# Side-chain changes in a minibinder against a thioredoxin-like fold protein

The target is a thioredoxin-like fold domain-containing protein from the Terrabacteria group, possibly a single domain of it.

Target sequence: MNIKLVQKIKLDGNSCRKSAKVLNELKELNLLDKIDEIIAADERQQSDSKGFDLAKKYNVSSAPFFIVEKEGTTKIYTAYYRFMKDVFNIIVSEEDEISEMMAQNPELDYI

Starting binder, 78 residues: SDEEEEAKLEAFLQTLIGEAKVIKQPLVDKIDAILKAKGLEDNKGAQAAREAALKPKRDELKAIILNKMLAFFKELRQ

Predicted structure:
């Protein structure tokens, strides 16, 4: 089984907030070494970035995402909670996932 | 697929935001009518007070949105 994590790097050179959170959680759970390759979708390099090439190949519009290859089958995970459940059998809090999605939507601060 | 699920979650969130703005509008209109009647529309202190008066309703609506999102998320996972 081969696991690739594609993270987005912003124009300022920092990981996007969602990518950084996922990487930190994997590190805290001692699962980061289970990721075979961490690949950048780097906004500073666009067409020269392997991460954007992979996003285009798999028709993915968001980062981070996971590419899991097992026994000739490839599965793409754009939802961290589903990746963690399917690959590591770890349940991520549903409330935390929804709260993070809402926090990334600035419109909610001005309703 | 994961992408379809994420798209459904985002679309539902946008629907709930739109509904919350409609629900909040009478309170916004009432406050803004008071500010207009007092000539305070451009007053920075009055605008800060306006935001403070709206915050409890925003917090209430955000909590409602969270609960509806959780219910919808659980429905999608069935």
């Amino acid at each position: 089984m081969n696991i690739k994590l594609v993270q987005k790097i912003k124009l300022d050179g920092n990981s996007c907030r969602k990518s950084a959170k996922v990487l930190n959680e994997l590190k805290e759970l001692n699962l980061l070494d289970k990721i075979d390759e961490i690949i950048a979708a780097d906004e500073r390099q666009q067409s020269d970035s392997k991460g954007f090439d992979l996003a285009k190949k798999y028709n993915v519009s968001s980062a981070p995402f996971f590419i899991v290859e097992k026994e000739g089958t490839t599965k793409i995970y754009t939802a961290y909670y589903r990746f963690m459940k399917d690959v590591f059998n770890i349940i991520v809090s549903e409330e935390d996932e929804i709260s993070e999605m809402m926090a990334q939507n600035p419109e909610l601060d001005y309703i | 697929s994961d992408e379809e699920e994420e798209a459904k979650l985002e679309a539902f969130l946008q629907t709930l935001i739109g509904e919350a703005k409609v629900i909040k509008q009478p309170l916004v209109d009432k406050i803004d009518a008071i500010l207009k009647a007092k000539g305070l529309e451009d007053n920075k202190g009055a605008q800060a007070a306006r935001e403070a008066a709206l915050k409890p309703k925003r917090d209430e609506l955000k909590a409602i949105i969270l609960n509806k999102m959780l219910a919808f998320f659980k429905e999608l996972r069935q």

## The site

The site is mostly helical. Target Ile98, Met101, Met102 and Leu108 form a hydrophobic patch, flanked by charged residues such as Arg82, Glu94, Glu107 and Asp109, and the chain ends in a loop at Ile111. The binder lays two helices across this surface.

All structures here are computed, and every statement about binding rests on a predicted interface score rather than a measurement. Each variant is compared with the parent sequence, the best design so far, and its mutations carry forward only if it outranks that parent.

## M69V and L70T

In binder helix 2, Met69 rests on target Ile98, and Leu70 on Glu94, Glu95 and Ile98. With valine and threonine in their places, the variant is predicted to bind worse. It has no reliable pose. The shorter side chains may cover Ile98 poorly, but their effects cannot be separated.

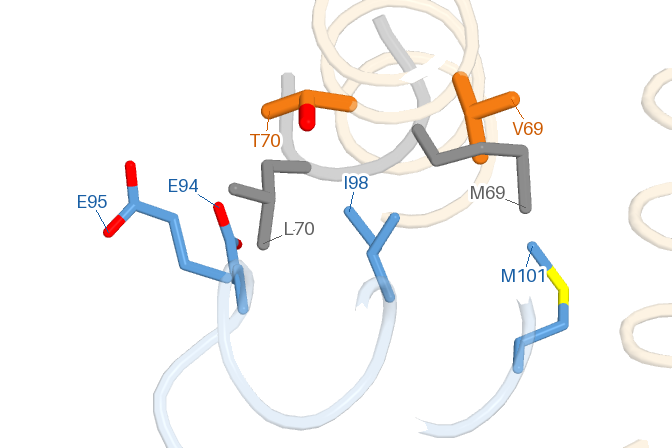
M69V and L70T near target Glu94, Glu95 and Ile98, with old side chains gray, new ones orange and target residues blue. Throughout, dashed lines are the polar contacts of just the one model drawn; a bond that most other predictions lack is treated as absent in the text.

## E5Y and K24M

Both mutations lie in helix 1, where Glu5 has no stable contact and Lys24 touches target Ile111 and hydrogen-bonds to the backbone of Tyr110 and Ile111. Predicted binding is about the same. The tyrosine only grazes the target, while methionine stays against Ile111 without the hydrogen bonds, suggesting that they are dispensable.

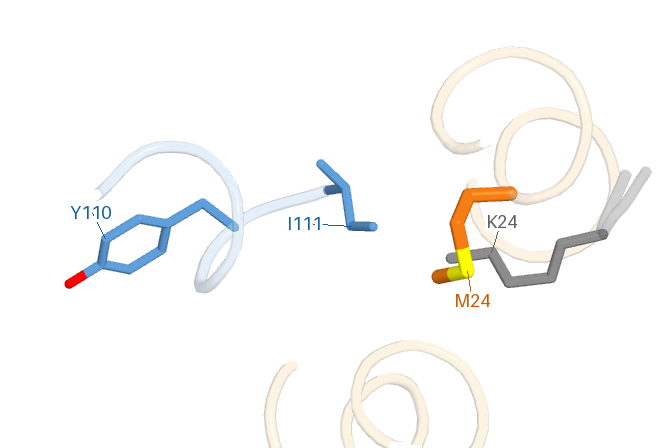
K24M beside target Tyr110 and Ile111.

## L13I and I17E

These mutations alter the middle of helix 1, where Leu13 meets target Met102 and Asn105, and Ile17 meets Glu107 and Leu108. The modelled interface deteriorates, leaving no trustworthy pose. A carboxylate probably suits neither acidic Glu107 nor nonpolar Leu108, though the altered branching at binder position 13 could also matter.

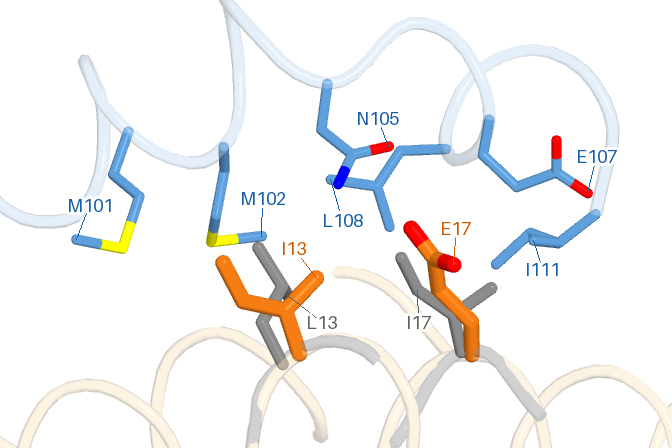
L13I and I17E laid onto the parent's pose, near target Met102, Asn105, Glu107 and Leu108.

## E6Y

Glu6 in helix 1, which only brushes target Met101, becomes tyrosine. This variant is predicted to bind more tightly and becomes the parent sequence. Tyr6 lies against target Arg82 and Met101, probably because an aromatic ring offers a broad surface to both arginine and methionine.

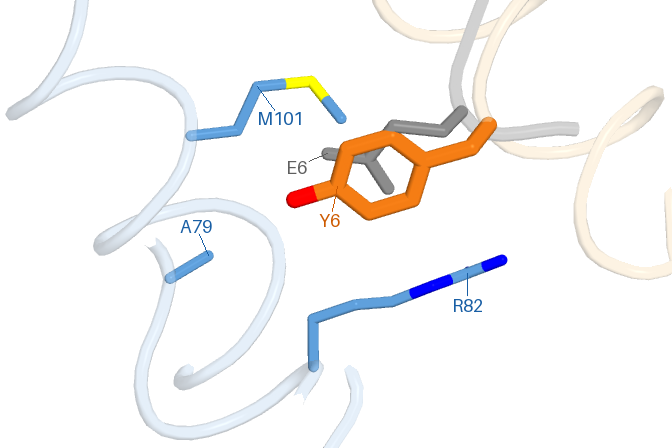
E6Y near target Arg82 and Met101, with the old binder laid onto the new pose.

## R58I

Isoleucine replaces Arg58 of helix 2, which touches target Ile111 and hydrogen-bonds to its backbone. The score hardly moves. Ile58 still meets Ile111, so nonpolar contact may be enough here.

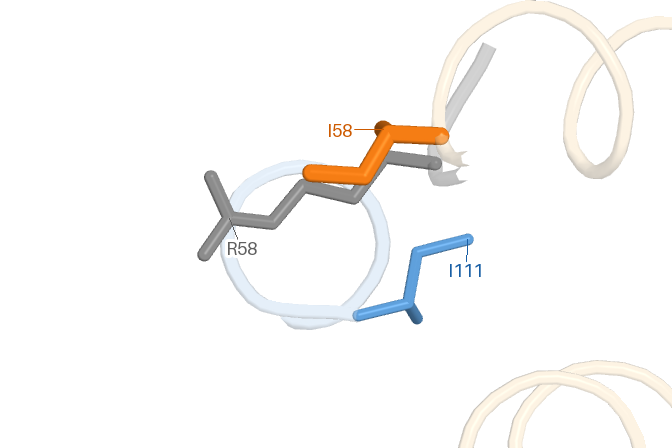
R58I beside target Ile111.

## K62R

Lys62 in helix 2 lies against target Leu108 and forms a salt bridge with Asp109. With arginine there, the variant is predicted to bind about equally well. Arg62 keeps the Leu108 contact and hydrogen-bonds to that residue's backbone, perhaps offsetting the lost salt bridge.

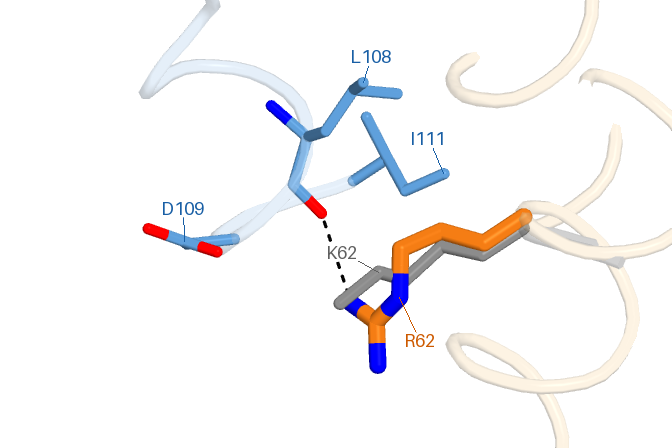
K62R near target Leu108 and Asp109.

## Q14R and A20L

In helix 1, Gln14 hydrogen-bonds to target Asn105, and Ala20 just reaches Ile111. Changing them to arginine and leucine leaves predicted binding level. Arg14 finds no steady partner and Leu20 remains marginal, so both positions appear peripheral.

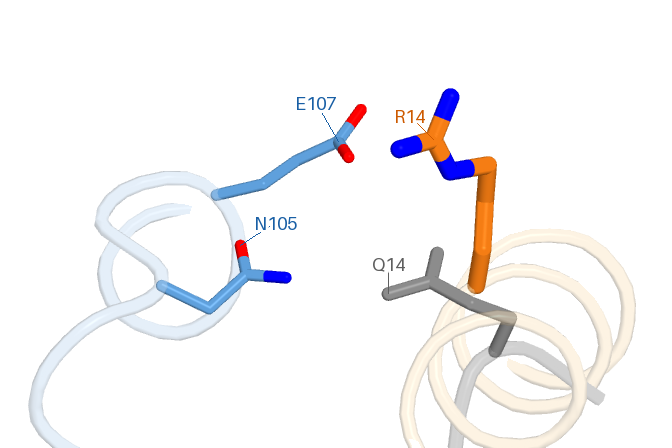
Q14R near target Asn105 and Glu107.

## D2S and E3D

These mutations sit at the start of helix 1, where Asp2 is close to the like-charged target Asp86 and Glu3 skims Lys75 and Arg82. The modelled interface improves, and both join E6Y in the parent sequence.

Ser2 hydrogen-bonds to target Asp86, while Asp3 forms salt bridges with Lys75 and Arg82, although it too lies near Asp86. Better charge pairing is a plausible cause, but neither mutation can be credited alone.

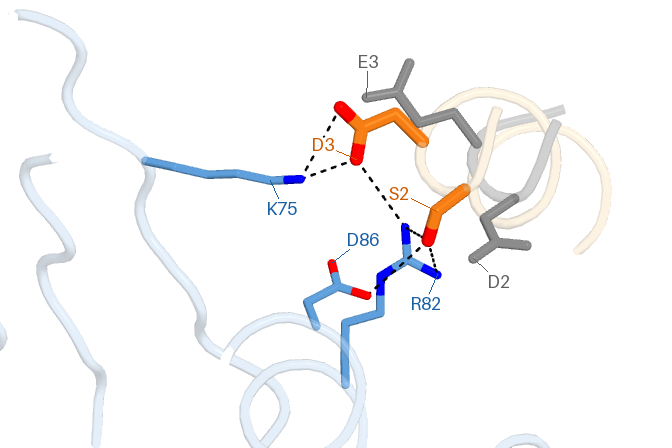
D2S and E3D near target Lys75, Arg82 and Asp86.

## F73E

Glutamate replaces Phe73 of helix 2, whose ring contacts target Glu94, Glu97 and Ile98. The variant is comparable by the score. Glu73 sits near both target acids yet still leans on Glu94 and Ile98. The ring seems unnecessary, and the contacts do not explain why the charge is tolerated.

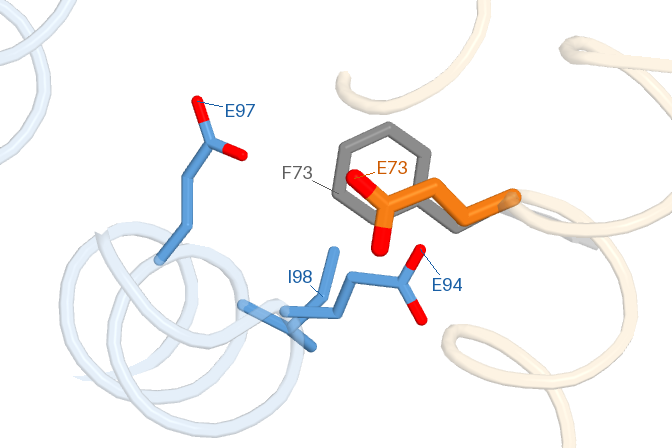
F73E among target Glu94, Glu97 and Ile98.

## Q14N

This mutation shortens binder Gln14, the hydrogen-bond partner of target Asn105, by one methylene. Predicted affinity holds steady. Asn14 also bonds to Asn105, so either amide seems able to reach.

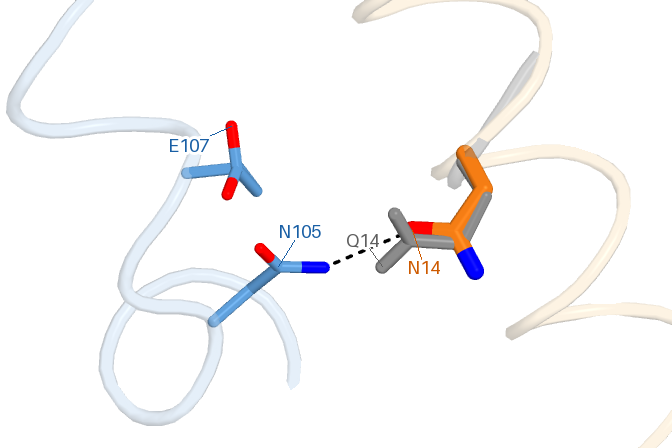
Q14N near target Asn105 and Glu107.

## R58V

In the current parent, binder Arg58 touches target Asp109 and Tyr110 and hydrogen-bonds to the Asp109 backbone. Substituting valine makes little difference to the score. Val58 settles against target Ile111, as isoleucine does, again suggesting that the arginine is replaceable.

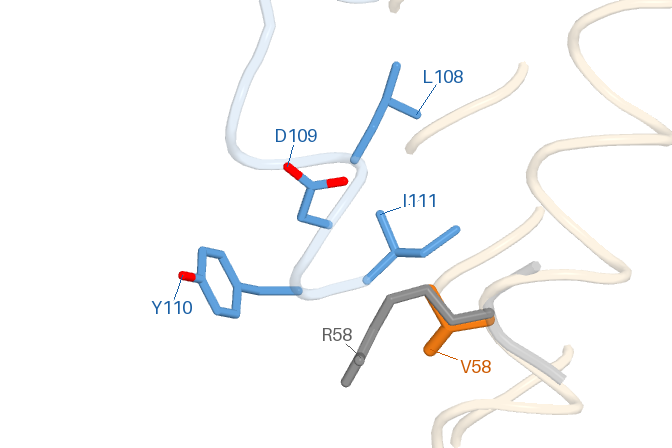
R58V near target Asp109, Tyr110 and Ile111.

## E5D and K62Q

Binder Glu5 lightly touches target Lys85, while Lys62 contacts Leu108 and pairs with Asp109. With aspartate and glutamine in their places, predicted binding is essentially unchanged. Asp5 has no lasting contact, and Gln62 hydrogen-bonds to the Leu108 backbone. Binder Tyr6 also trades target Met101 for hydrogen bonds to Lys85 and Glu97, so gains and losses may cancel.

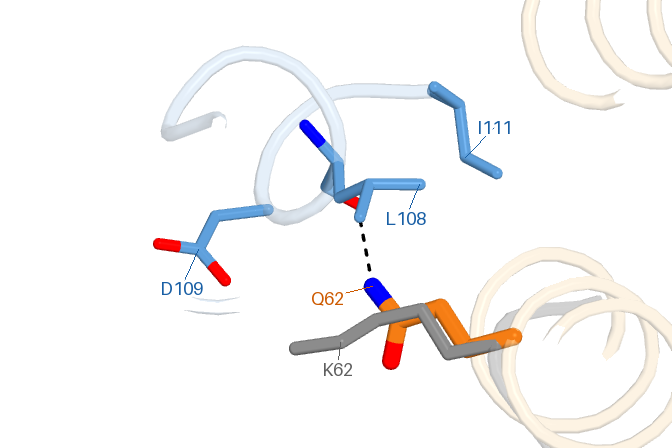
K62Q near target Leu108 and Asp109.

## K24Y

Tyrosine replaces binder Lys24, which touches target Ile111 and bonds to its backbone. The variant ranks alongside its parent. Like methionine, Tyr24 keeps the packing without the hydrogen bond, which appears sufficient.

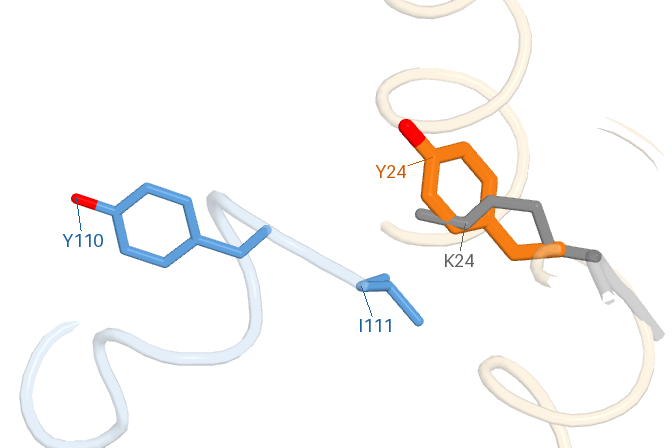
K24Y beside target Tyr110 and Ile111.

## F73Q

Binder Phe73, lying across target Glu94, Glu97 and Ile98, now becomes glutamine. Modelled binding stays much as it is. Gln73 contacts Glu94 and Ile98 and hydrogen-bonds to Glu97, a gain perhaps balanced by lost packing at binder Leu70 and Arg77.

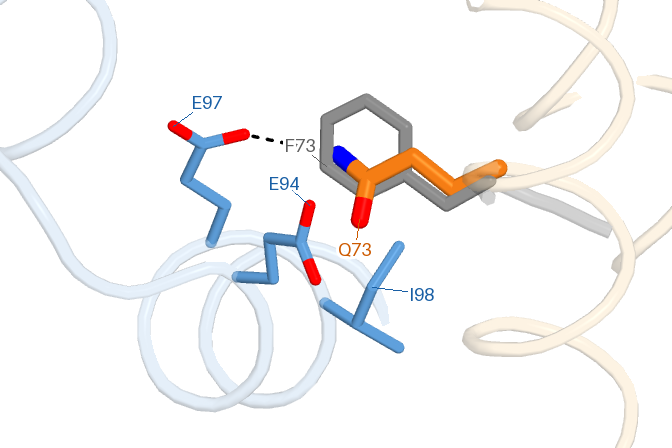
F73Q among target Glu94, Glu97 and Ile98.

## Q14T

Threonine takes the place of binder Gln14, which bonds to target Asn105. The score is similar. Thr14 makes no persistent contact, further evidence that this hydrogen bond adds little.

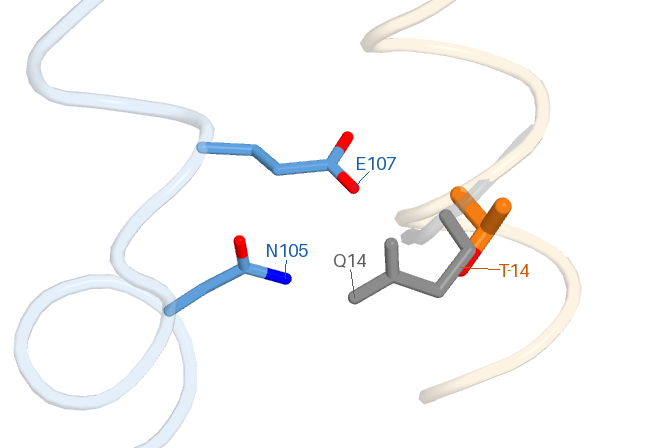
Q14T near target Asn105 and Glu107.

## K21H

Lys21 in helix 1 forms a salt bridge with target Glu107 and rests on Ile111. The histidine variant is predicted to bind neither better nor worse. His21 keeps only the Ile111 contact. Surface salt bridges compete with water, which may be why this one is expendable.

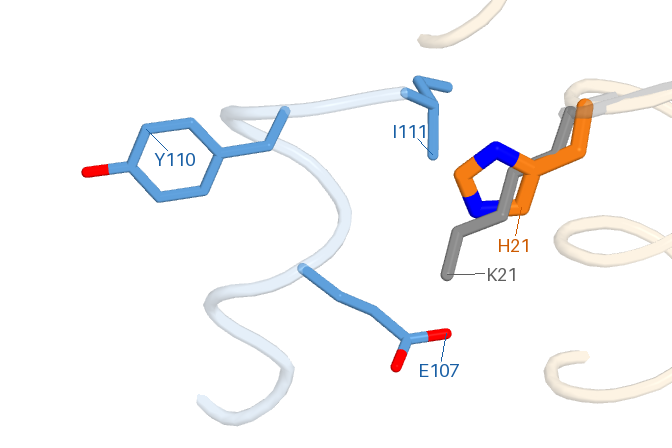
K21H near target Glu107 and Ile111.

## Y6E

Binder Tyr6, lying against target Arg82 and Met101, returns to glutamate, this time alongside Ser2 and Asp3. The variant is predicted to bind far more weakly, so tyrosine stays.

Glu6 forms a salt bridge with Arg82 but loses the ring's packing. Binder Ser2 and Asp3 also lose their links to target Asp86 and Lys75, respectively. Together with E6Y, this suggests that the ring is worth more here than a charge pair.

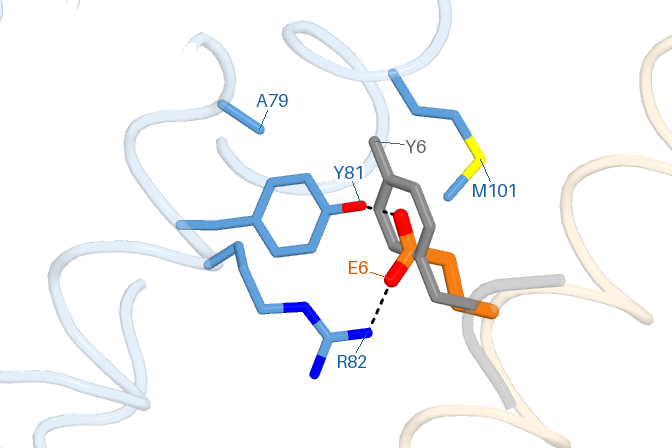
Y6E near target Arg82 and Met101.

## F73V

Valine replaces the ring of binder Phe73 against target Glu94, Glu97 and Ile98. The variant is superior by the score and becomes the parent sequence.

Val73 retains contact with Glu94 and Ile98, and target Glu97 now hydrogen-bonds to binder Tyr6. Since glutamate and glutamine bring no gain, the benefit may come from a side chain that is both compact and nonpolar.

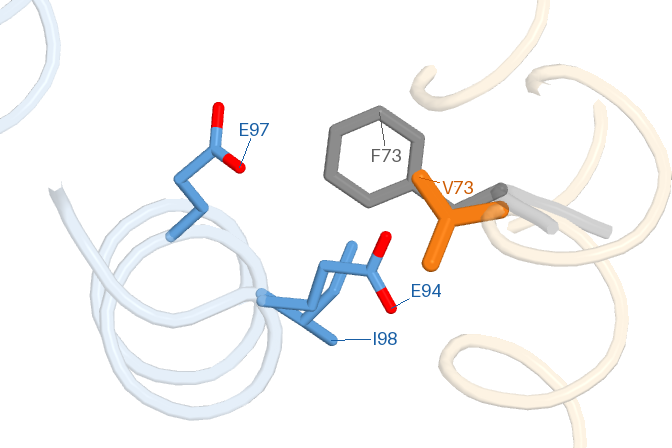
F73V among target Glu94, Glu97 and Ile98.

## V22P and K24D

In helix 1, Val22 has no regular target contact, while Lys24 touches target Ile111 and bonds to the backbone of Tyr110 and Ile111. With proline and aspartate there, the variant is predicted to bind much worse and is set aside.

No dependable pose emerges. Lost hydrogen bonds alone are an unlikely cause, given K24M and K24Y. Proline may disrupt the helix, or aspartate may be unfavorable beside the end of the target chain.

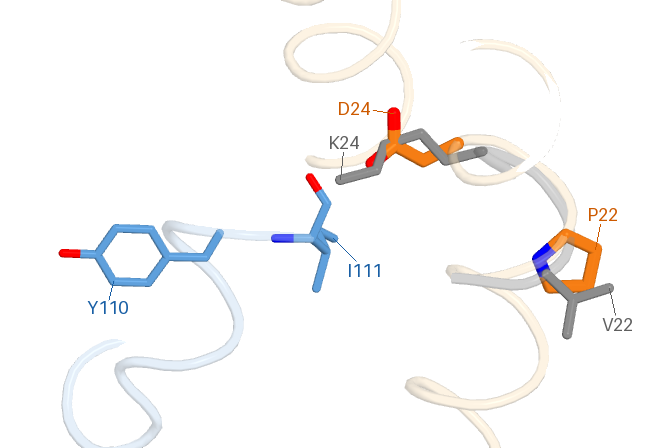
V22P and K24D laid onto the parent's pose, near target Tyr110 and Ile111.

## The design with D2S, E3D, E6Y and F73V

The best design overall carries these four mutations. Its interface is modelled with confidence, and it is predicted to bind far better than the starting binder.

Final sequence: SSDEEYAKLEAFLQTLIGEAKVIKQPLVDKIDAILKAKGLEDNKGAQAAREAALKPKRDELKAIILNKMLAFVKELRQ

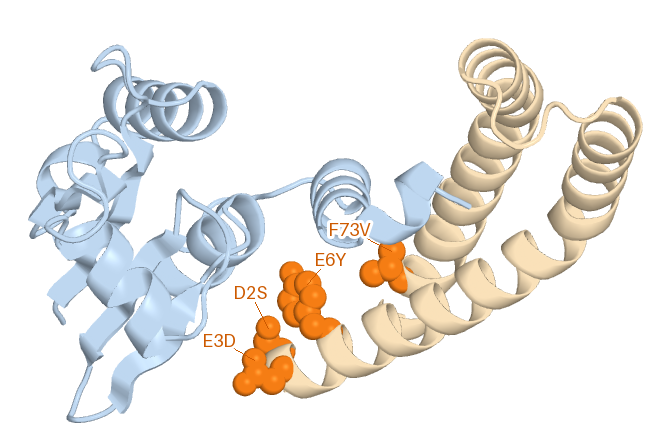
The final complex, with the target pale blue, the binder pale orange and side chains that differ from the start as orange spheres.

## What this target wants from a binder

The predictions favor nonpolar cover over target Ile98, Met101, Met102 and Leu108, supplied by binder Leu9, Leu13, Ile17, Ile65, Leu66, Met69 and Leu70. Around that core, they favor tyrosine at position 6, a compact valine at 73, and Ser2 with Asp3 near target Lys75, Arg82 and Asp86. Binder positions 14, 21, 24, 58 and 62 are more permissive, each giving up a hydrogen bond or salt bridge at little predicted cost.

The predictions argue against glutamate at position 6 and against three paired changes: shortening 69 and 70, putting an acid at 17 with isoleucine at 13, and putting proline at 22 with an acid at 24.